Shaping a nanobody against a winged helix-turn-helix regulator

A tryptophan stands out at this site, on a helix it shares with a tyrosine and an aspartate, next to a loop carrying lysine and arginine. The target is a winged helix-turn-helix transcriptional regulator from Clostridium scindens, or possibly one domain of it.

Target sequence: MEQIEMNYPKEFDELVDSFYEIERILNALEKKPRTYGAENLLYSGEAHTLKIIAENEGLTQKALSELMYRTKGATSIMVDKLVKKGLIIKSSGRGDQRKNTLCLTEEGKTVNKNHLKYDEDWIASWFHSMEISPEQLATTNEVIKKCIEYYKKNFIGQNSCP

Starting nanobody: QVQLVESGGGLVQAGGSLRLSCAASGATFSIAEITWFRQAPGKEREFVAAVTLRSGITTYLPSVKGRFTISRDNAKNTVYLQMSSLKPEDTAVYYCGGGPIPGYRDPEDIDYWGQGTQVTVSS

Structure prediction before any mutation:
Amino acid sequence: MEQIEMNYPKEFDELVDSFYEIERILNALEKKPRTYGAENLLYSGEAHTLKIIAENEGLTQKALSELMYRTKGATSIMVDKLVKKGLIIKSSGRGDQRKNTLCLTEEGKTVNKNHLKYDEDWIASWFHSMEISPEQLATTNEVIKKCIEYYKKNFIGQNSCP
Amino acid sequence: QVQLVESGGGLVQAGGSLRLSCAASGATFSIAEITWFRQAPGKEREFVAAVTLRSGITTYLPSVKGRFTISRDNAKNTVYLQMSSLKPEDTAVYYCGGGPIPGYRDPEDIDYWGQGTQVTVSS
Repeated sequence: MEQIEMNYPKEFDELVDSFYEIERILNALEKKPRTYGAENLLYSGEAHTLKIIAENEGLTQKALSELMYRTKGATSIMVDKLVKKGLIIKSSGRGDQRKNTLCLTEEGKTVNKNHLKYDEDWIASWFHSMEISPEQLATTNEVIKKCIEYYKKNFIGQNSCP
Repeated sequence: QVQLVESGGGLVQAGGSLRLSCAASGATFSIAEITWFRQAPGKEREFVAAVTLRSGITTYLPSVKGRFTISRDNAKNTVYLQMSSLKPEDTAVYYCGGGPIPGYRDPEDIDYWGQGTQVTVSS
């Protein structure tokens, strides 16, 4: 009589461990604020939130929280920080004060543009320091996209919010 | 390994000018930004100016903005700090620092350091 066992390659176990290690490193980098060509320092989460708003101008805080995979409370705190730094404004799109849409200020646009350029500089230095072939990149991206799609379907999706 | 070497320091009268150089060698492809710091006796190292090596974004300490200009020469792997209208409070050891992630202004977040070059501004 055969027993059914769940087996997977060692390499997949190593991949999962690598995801956890990358997460720990990125969380540590989150604690080190940077300038993006302006006098205000931003934490990585603030810079990424600004980018999401720039890519989706006029979105609500609710929509932002969904894009960020964060609670409405955590999103509200982040939005207030960006407003205090003069990088975004909240506005009523039609005079309904309960409808808060988010837009970048002129300084916010400059900071976000610099953020994108800083990321390009960092990524170029990072990639050049590694010896990675185009084929390795293509294969890795295929695997990561499968992982993301599985997690979205099974843990995030439309009904992932408890 | 990255090595940074500063040069161009010296003694100058108030109102004068100096040009500092930061020459990078070794694995320079791993540096995205070069930053100048300075340290006066008994004080902490403070940010002065920075430039990103690929995109050319510059930032400055407010008290030096308009007096100092940071620039780069990619062919020579060298960053310059042109200092004009020098004041006695600019007297310090000037250090260049570098790293793969641009935007850090805390000395503890800088990956590579040069040996420093003394700038003395007499009143």

Every structure here, and every verdict on whether binding rises, falls or holds, is computed rather than measured. Numbering is sequential along each chain. Mutations are always in the binder, and each variant is built on and compared with the reference, the best design so far.

Q: Binder T59 in CDR2 touches target G37. In CDR3, P102 lies against target Y118 and W122, and R105 against T35. If the reference acquires T59S, P102A and R105Q, which way does predicted binding move?

A: Downward, most likely. No reliable pose emerges, so the cause is uncertain, though alanine offers the aromatic rings less surface than proline.

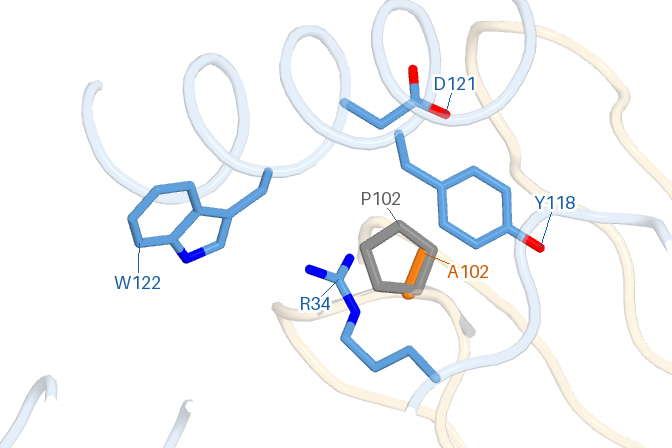
P102A near target R34, Y118, D121 and W122, with the old side chain gray, the new one orange and target residues blue. The close-ups each come from a single predicted structure, whose polar contacts are dashed; only those that persist from model to model count as bonds in the text.

Q: Binder I31 in CDR1 grazes target S125, I57 meets N114, K117 and Y118, and I101 meets R34 and W122. Do I31L, I57V and I101T gain predicted affinity?

A: No, computed affinity is about unchanged. Valine loses target N114, while threonine keeps its partners and adds a hydrogen bond to W122. Small gains and losses may cancel.

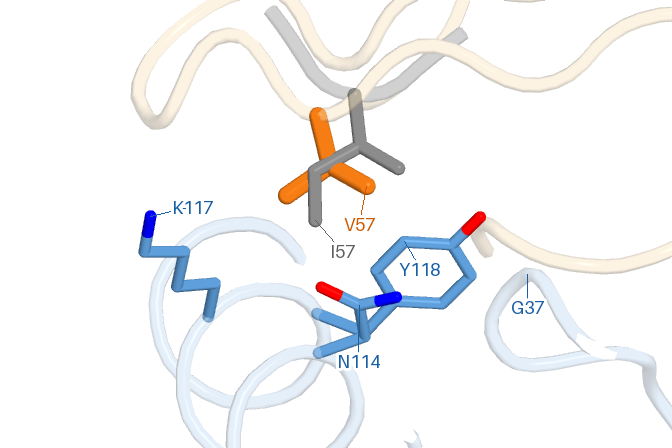
I57V beside target N114, K117 and Y118.

Q: Binder G103 and target T35 share a backbone hydrogen bond, and binder R105 also touches T35. Is the variant with G103I and R105T predicted to bind less well?

A: Yes, much weaker binding is predicted, with no dependable pose. A branched side chain may not fit where the backbones meet.

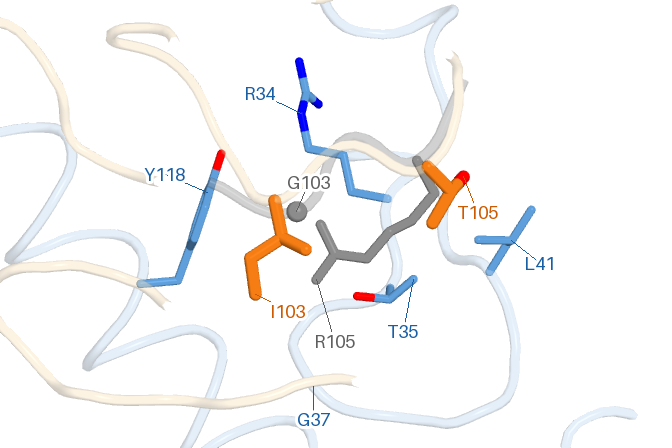
G103I and R105T near target R34, T35 and Y118.

Q: Binder F29 covers target H128 and S129, P102 meets the aromatic pair, and Y104 lies along target K32 and R34. True or false: F29V, P102F and Y104Q boost predicted affinity.

A: False; it falls sharply, and the model cannot place the binder with confidence. Three contact points change together, so none takes the blame alone.

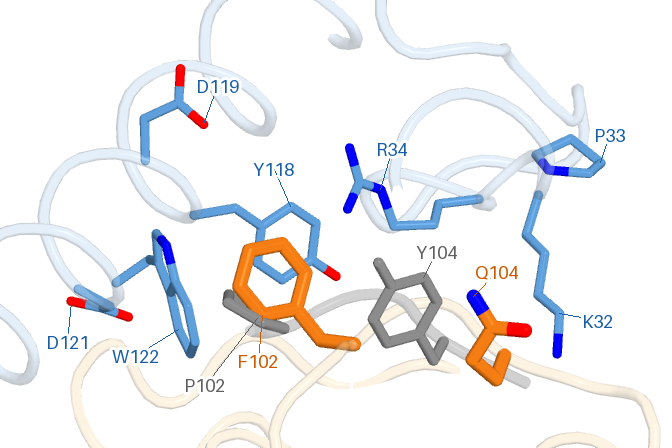
P102F and Y104Q near target K32, R34, Y118 and W122.

Q: Binder F29 rests on target H128 and S129, and R54 on A124. In what direction, if any, do F29L and R54I move modelled binding?

A: Upward, and this becomes the reference. Leucine keeps target H128. The backbones of binder L53 and I54 now hydrogen-bond to target D121, and T52 presses against it. CDR2 seems to seat more closely around the aspartate, though either mutation could be responsible.

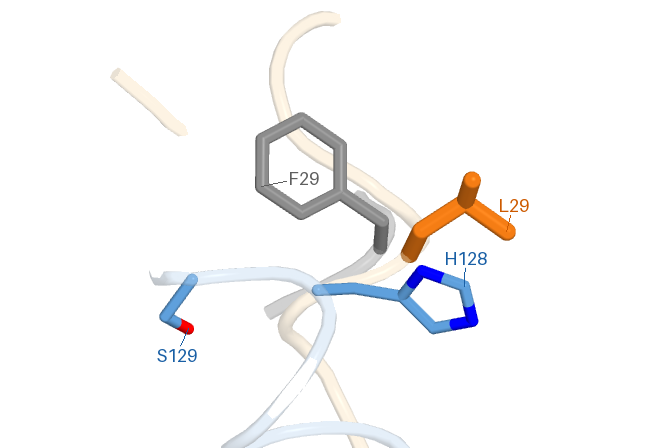
F29L beside target H128 and S129.

Q: Binder L29 touches target H128, S30 brushes S125 and S129, and G103 bonds to T35. Where would L29Y, S30H and G103D send predicted binding?

A: Downward, most likely. Histidine bonds to target S125 and S129, and aspartate to T35 and Y36, but binder I101 loses target R34 and R105 loses T35. The new bonds may not repay the cost of burying a charge and shifting CDR3.

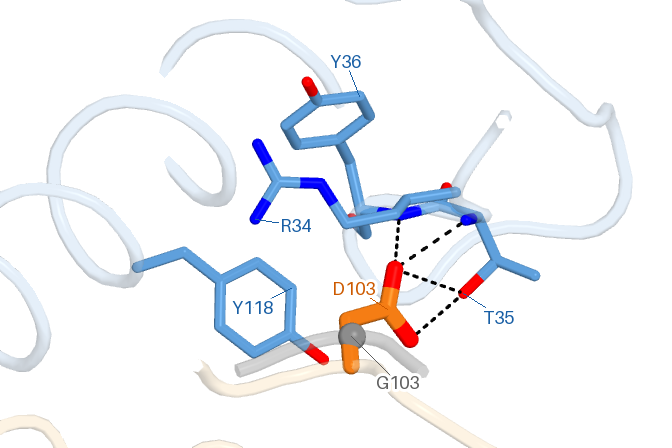
G103D among target R34, T35, Y36 and Y118.

Q: Binder I31 skims target S125, I57 meets N114, K117 and Y118, and D111 has no lasting contact. Do I31L, I57V and D111P gain predicted affinity?

A: Yes, computed affinity improves, and all three carry forward. Valine loses target N114 and nothing new forms, so contacts do not explain the gain. Proline might stiffen CDR3, but the earlier level result with I31L and I57V came in another background and cannot isolate it.

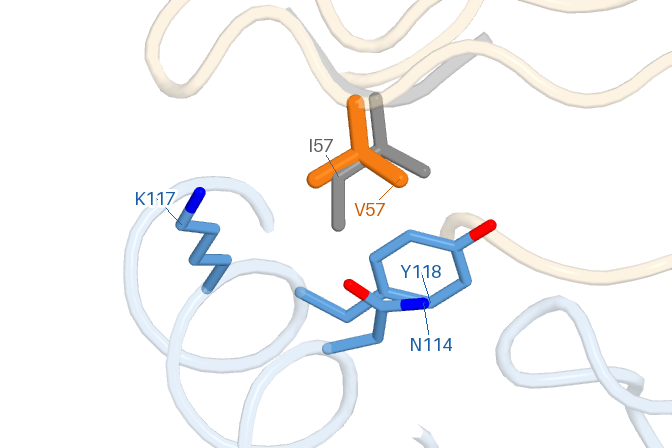
I57V against target N114, K117 and Y118.

Q: Binder S30 now hydrogen-bonds to target S129, R105 touches T35, and I110 has no regular partner. Is the variant with S30T, R105T and I110Y expected to bind less well?

A: No; better binding is predicted, and this is the new reference. Binder T30 contacts target H128 and S129 and bonds to S125 through its backbone. T105 hardly reaches the target and Y110 stays clear, while CDR2 gains contacts with target T35, N114 and K117. Threonine's extra methyl at position 30 plausibly helps. Since R105T is tolerated here, G103I looks the likelier cause of their joint loss.

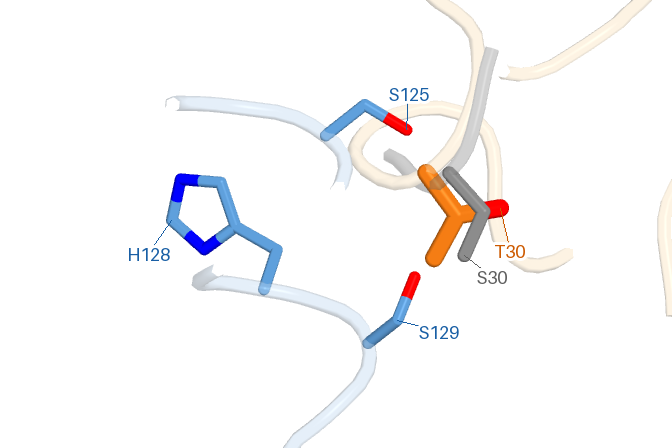
S30T beside target S125, H128 and S129.

Q: Binder L29 and T30 share target H128, and G103 bonds to T35. True or false: L29Y, T30E and G103A boost predicted affinity.

A: False; it drops steeply. Glutamate keeps the backbone bond to target S125 but loses H128 and S129. Alanine keeps the T35 bond and touches R34 and Y118, yet even a methyl may crowd this spot.

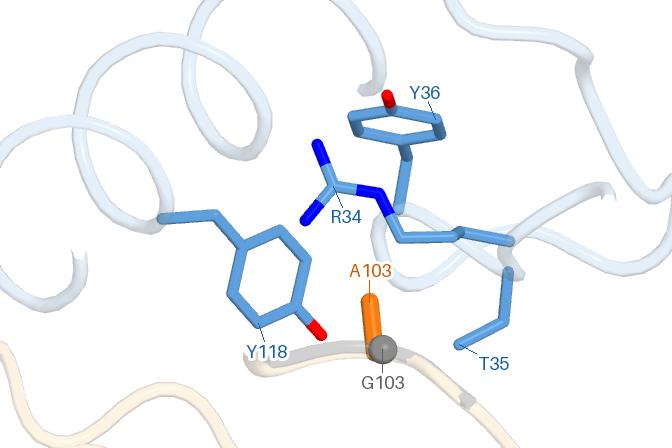
G103A among target R34, T35, Y36 and Y118.

Q: Binder T30 sits by target S125, H128 and S129, A32 touches D121, and T59 bonds to T35. Which way do T30N, A32K and T59H move modelled binding?

A: Far downward. Histidine touches target T35 and G37, but asparagine disengages, and lysine bonds to S125 instead of pairing with D121. Binder T52 and L53 lose contacts with that aspartate, suggesting the long lysine pushes the loops away.

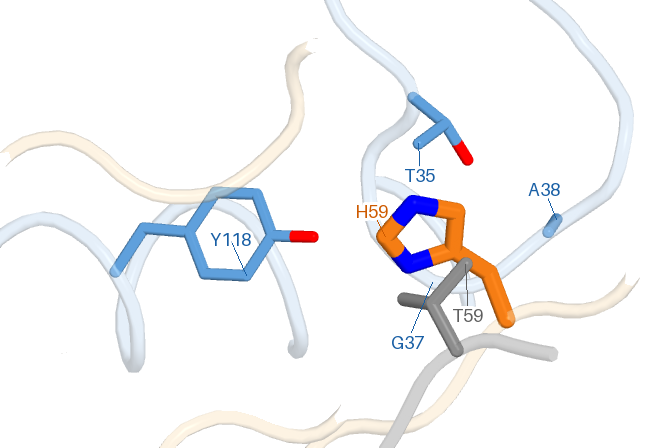
T59H near target T35, G37 and Y118.

Q: Binder P100 grazes target W122 and S125, while P102 nestles against Y118 and W122. What would P100F and P102Q do to predicted binding?

A: Most likely send it far down. Phenylalanine finds no stable partner, and glutamine bonds to target Y118's backbone but loses W122. CDR1 contacts also slip, perhaps because the prolines hold the neighbouring loops in position.

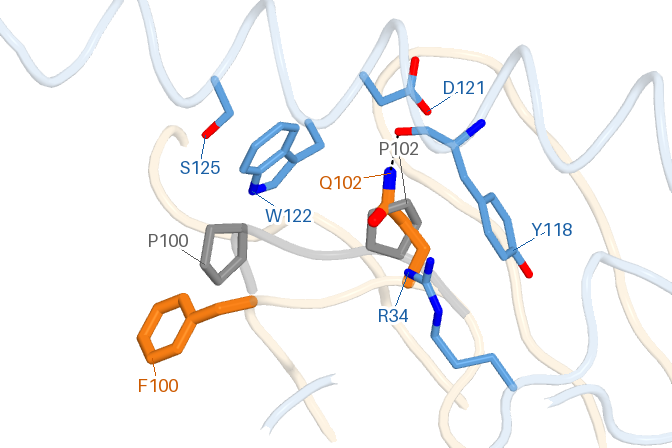
P102Q and P100F near target R34, Y118, W122 and S125.

Q: Binder T59 bonds to target T35, P100 skims W122, and I101 spans R34 and W122. Do T59G, P100D and I101L gain predicted affinity?

A: No, computed affinity falls. Glycine loses contact, aspartate remains marginal, and leucine keeps only target W122. A thinner hold on the target's loop is a plausible cause.

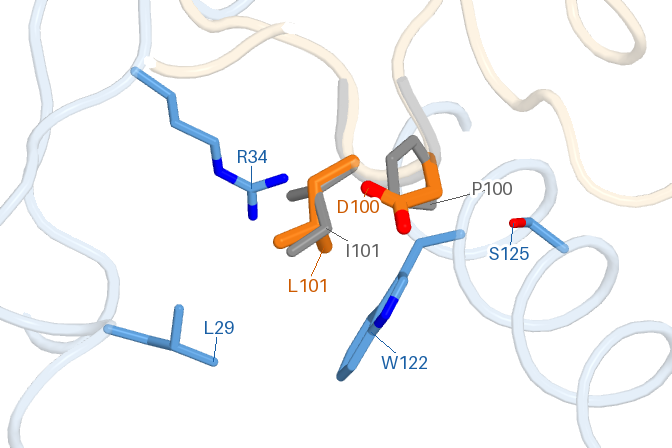
I101L and P100D near target R34, W122 and S125.

Q: Binder S55 bonds to target K117 and D121, V57 meets N114, K117 and Y118, and P102 meets Y118 and W122. Is the variant with S55I, V57P and P102F predicted to bind less well?

A: Yes, far weaker binding is expected, and no trustworthy pose remains. Isoleucine lacks serine's hydroxyl, proline may distort CDR2, and phenylalanine may be too large.

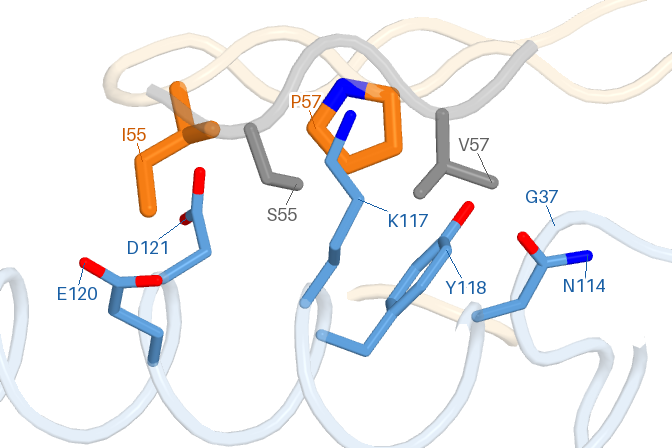
S55I and V57P near target N114, K117, Y118 and D121.

Q: Binder T30 touches target H128 and S129, V57 lies along the helix, and D109 forms a salt bridge with target K32. True or false: T30S, V57I and D109E boost predicted affinity.

A: False; it falls a long way. Isoleucine and glutamate keep their partners, but serine loses target H128 and S129, and binder S55 loses its bond to target K117. This fits a role for threonine's methyl, though such modest changes hardly explain the size of the drop.

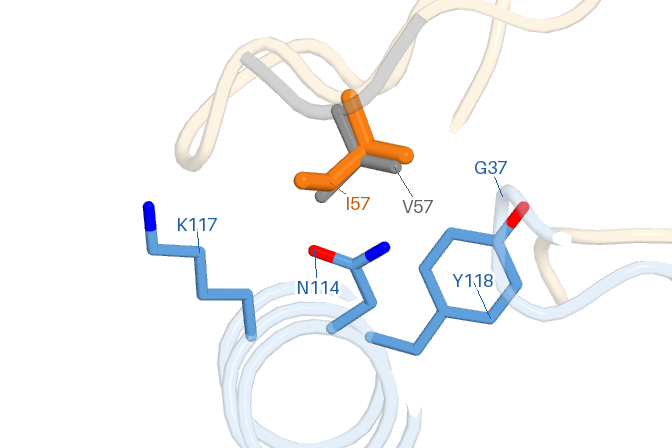
V57I beside target N114, K117 and Y118.

Q: Binder T30 meets target H128 and S129, I54 meets E120 and D121, and P102 the aromatic pair. In what direction, if any, do T30R, I54L and P102E move modelled binding?

A: Sharply downward. Arginine disengages and leucine loses its backbone bond to target D121. Glutamate forms a salt bridge with target R34, but gives up W122 and sits near D121, where like charges probably repel.

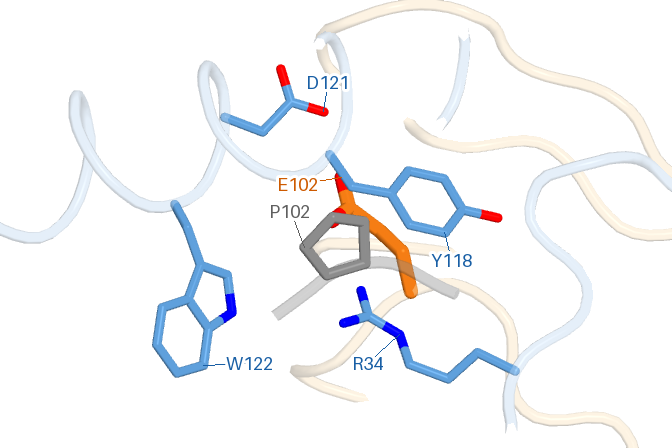
P102E among target R34, Y118, D121 and W122.

Q: Binder I54 touches target E120 and D121, P100 brushes W122 and S125, and Y104 lines K32 and R34. Where would I54V, P100I and Y104G take predicted binding?

A: Downward, most likely. Valine loses target E120, and binder I100 gains a backbone bond to target S125. Glycine scarcely reaches the target's loop, suggesting that tyrosine's broad ring is missed.

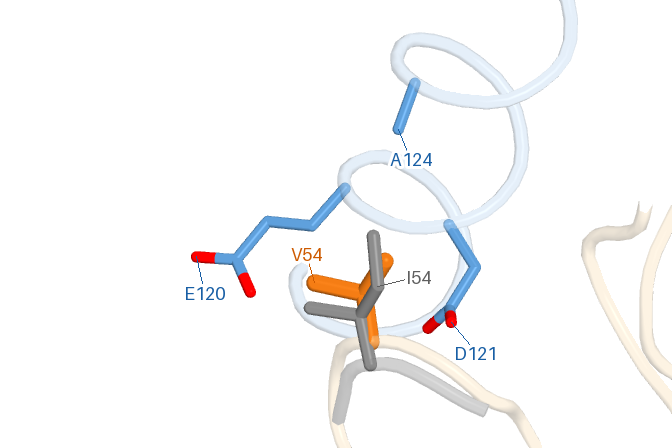
I54V near target E120, D121 and A124.

Q: Binder I54 bonds to target D121, G103 bonds to T35, and Y104 covers K32 and R34. Do I54V, G103D and Y104H gain predicted affinity?

A: No, they reduce computed affinity greatly. Valine keeps its contacts, and aspartate again bonds to target T35 and Y36. But histidine only brushes target R34, which binder I101 also loses, so CDR3 probably sits less snugly.

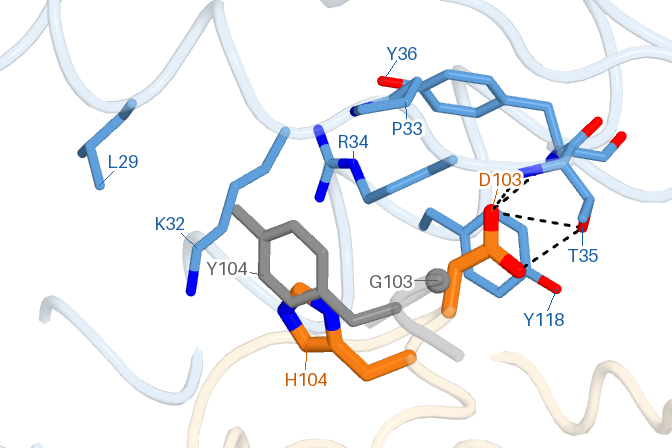
G103D and Y104H near target K32, R34, T35 and Y36.

The best design overall carries F29L, S30T, I31L, R54I, I57V, R105T, I110Y and D111P. It is predicted to bind far better than the start, with moderate confidence in the modelled interface.

Final sequence: QVQLVESGGGLVQAGGSLRLSCAASGATLTLAEITWFRQAPGKEREFVAAVTLISGVTTYLPSVKGRFTISRDNAKNTVYLQMSSLKPEDTAVYYCGGGPIPGYTDPEDYPYWGQGTQVTVSS

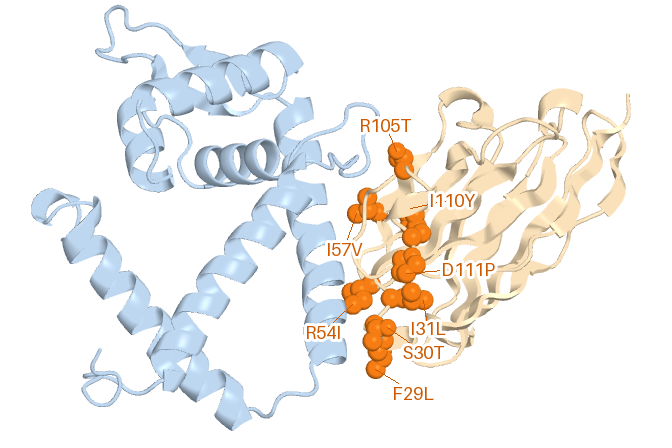
The final complex, with the target pale blue, the binder pale orange and side chains that differ from the start as orange spheres.

What does this target want? Mutations came in groups, so these preferences are inferences. Around target D121, the predictions favor a small binder A32 and a close-fitting CDR2, with backbone bonds from L53 and I54 and a hydroxyl at S55. They favor compact side chains along the helix: binder V57 by target K117 and Y118, and binder L29 and T30 by target H128.

In CDR3 they favor P102 against target Y118 and W122, and a bare G103 against the backbone of target T35. Binder I101 and Y104 supply broad surfaces along target R34, while binder D109 pairs with target K32. The predictions disfavor any tested replacement of binder P100, P102, G103 or Y104, long charged side chains at binder positions 30 and 32, and new polar bonds bought at the cost of close fit.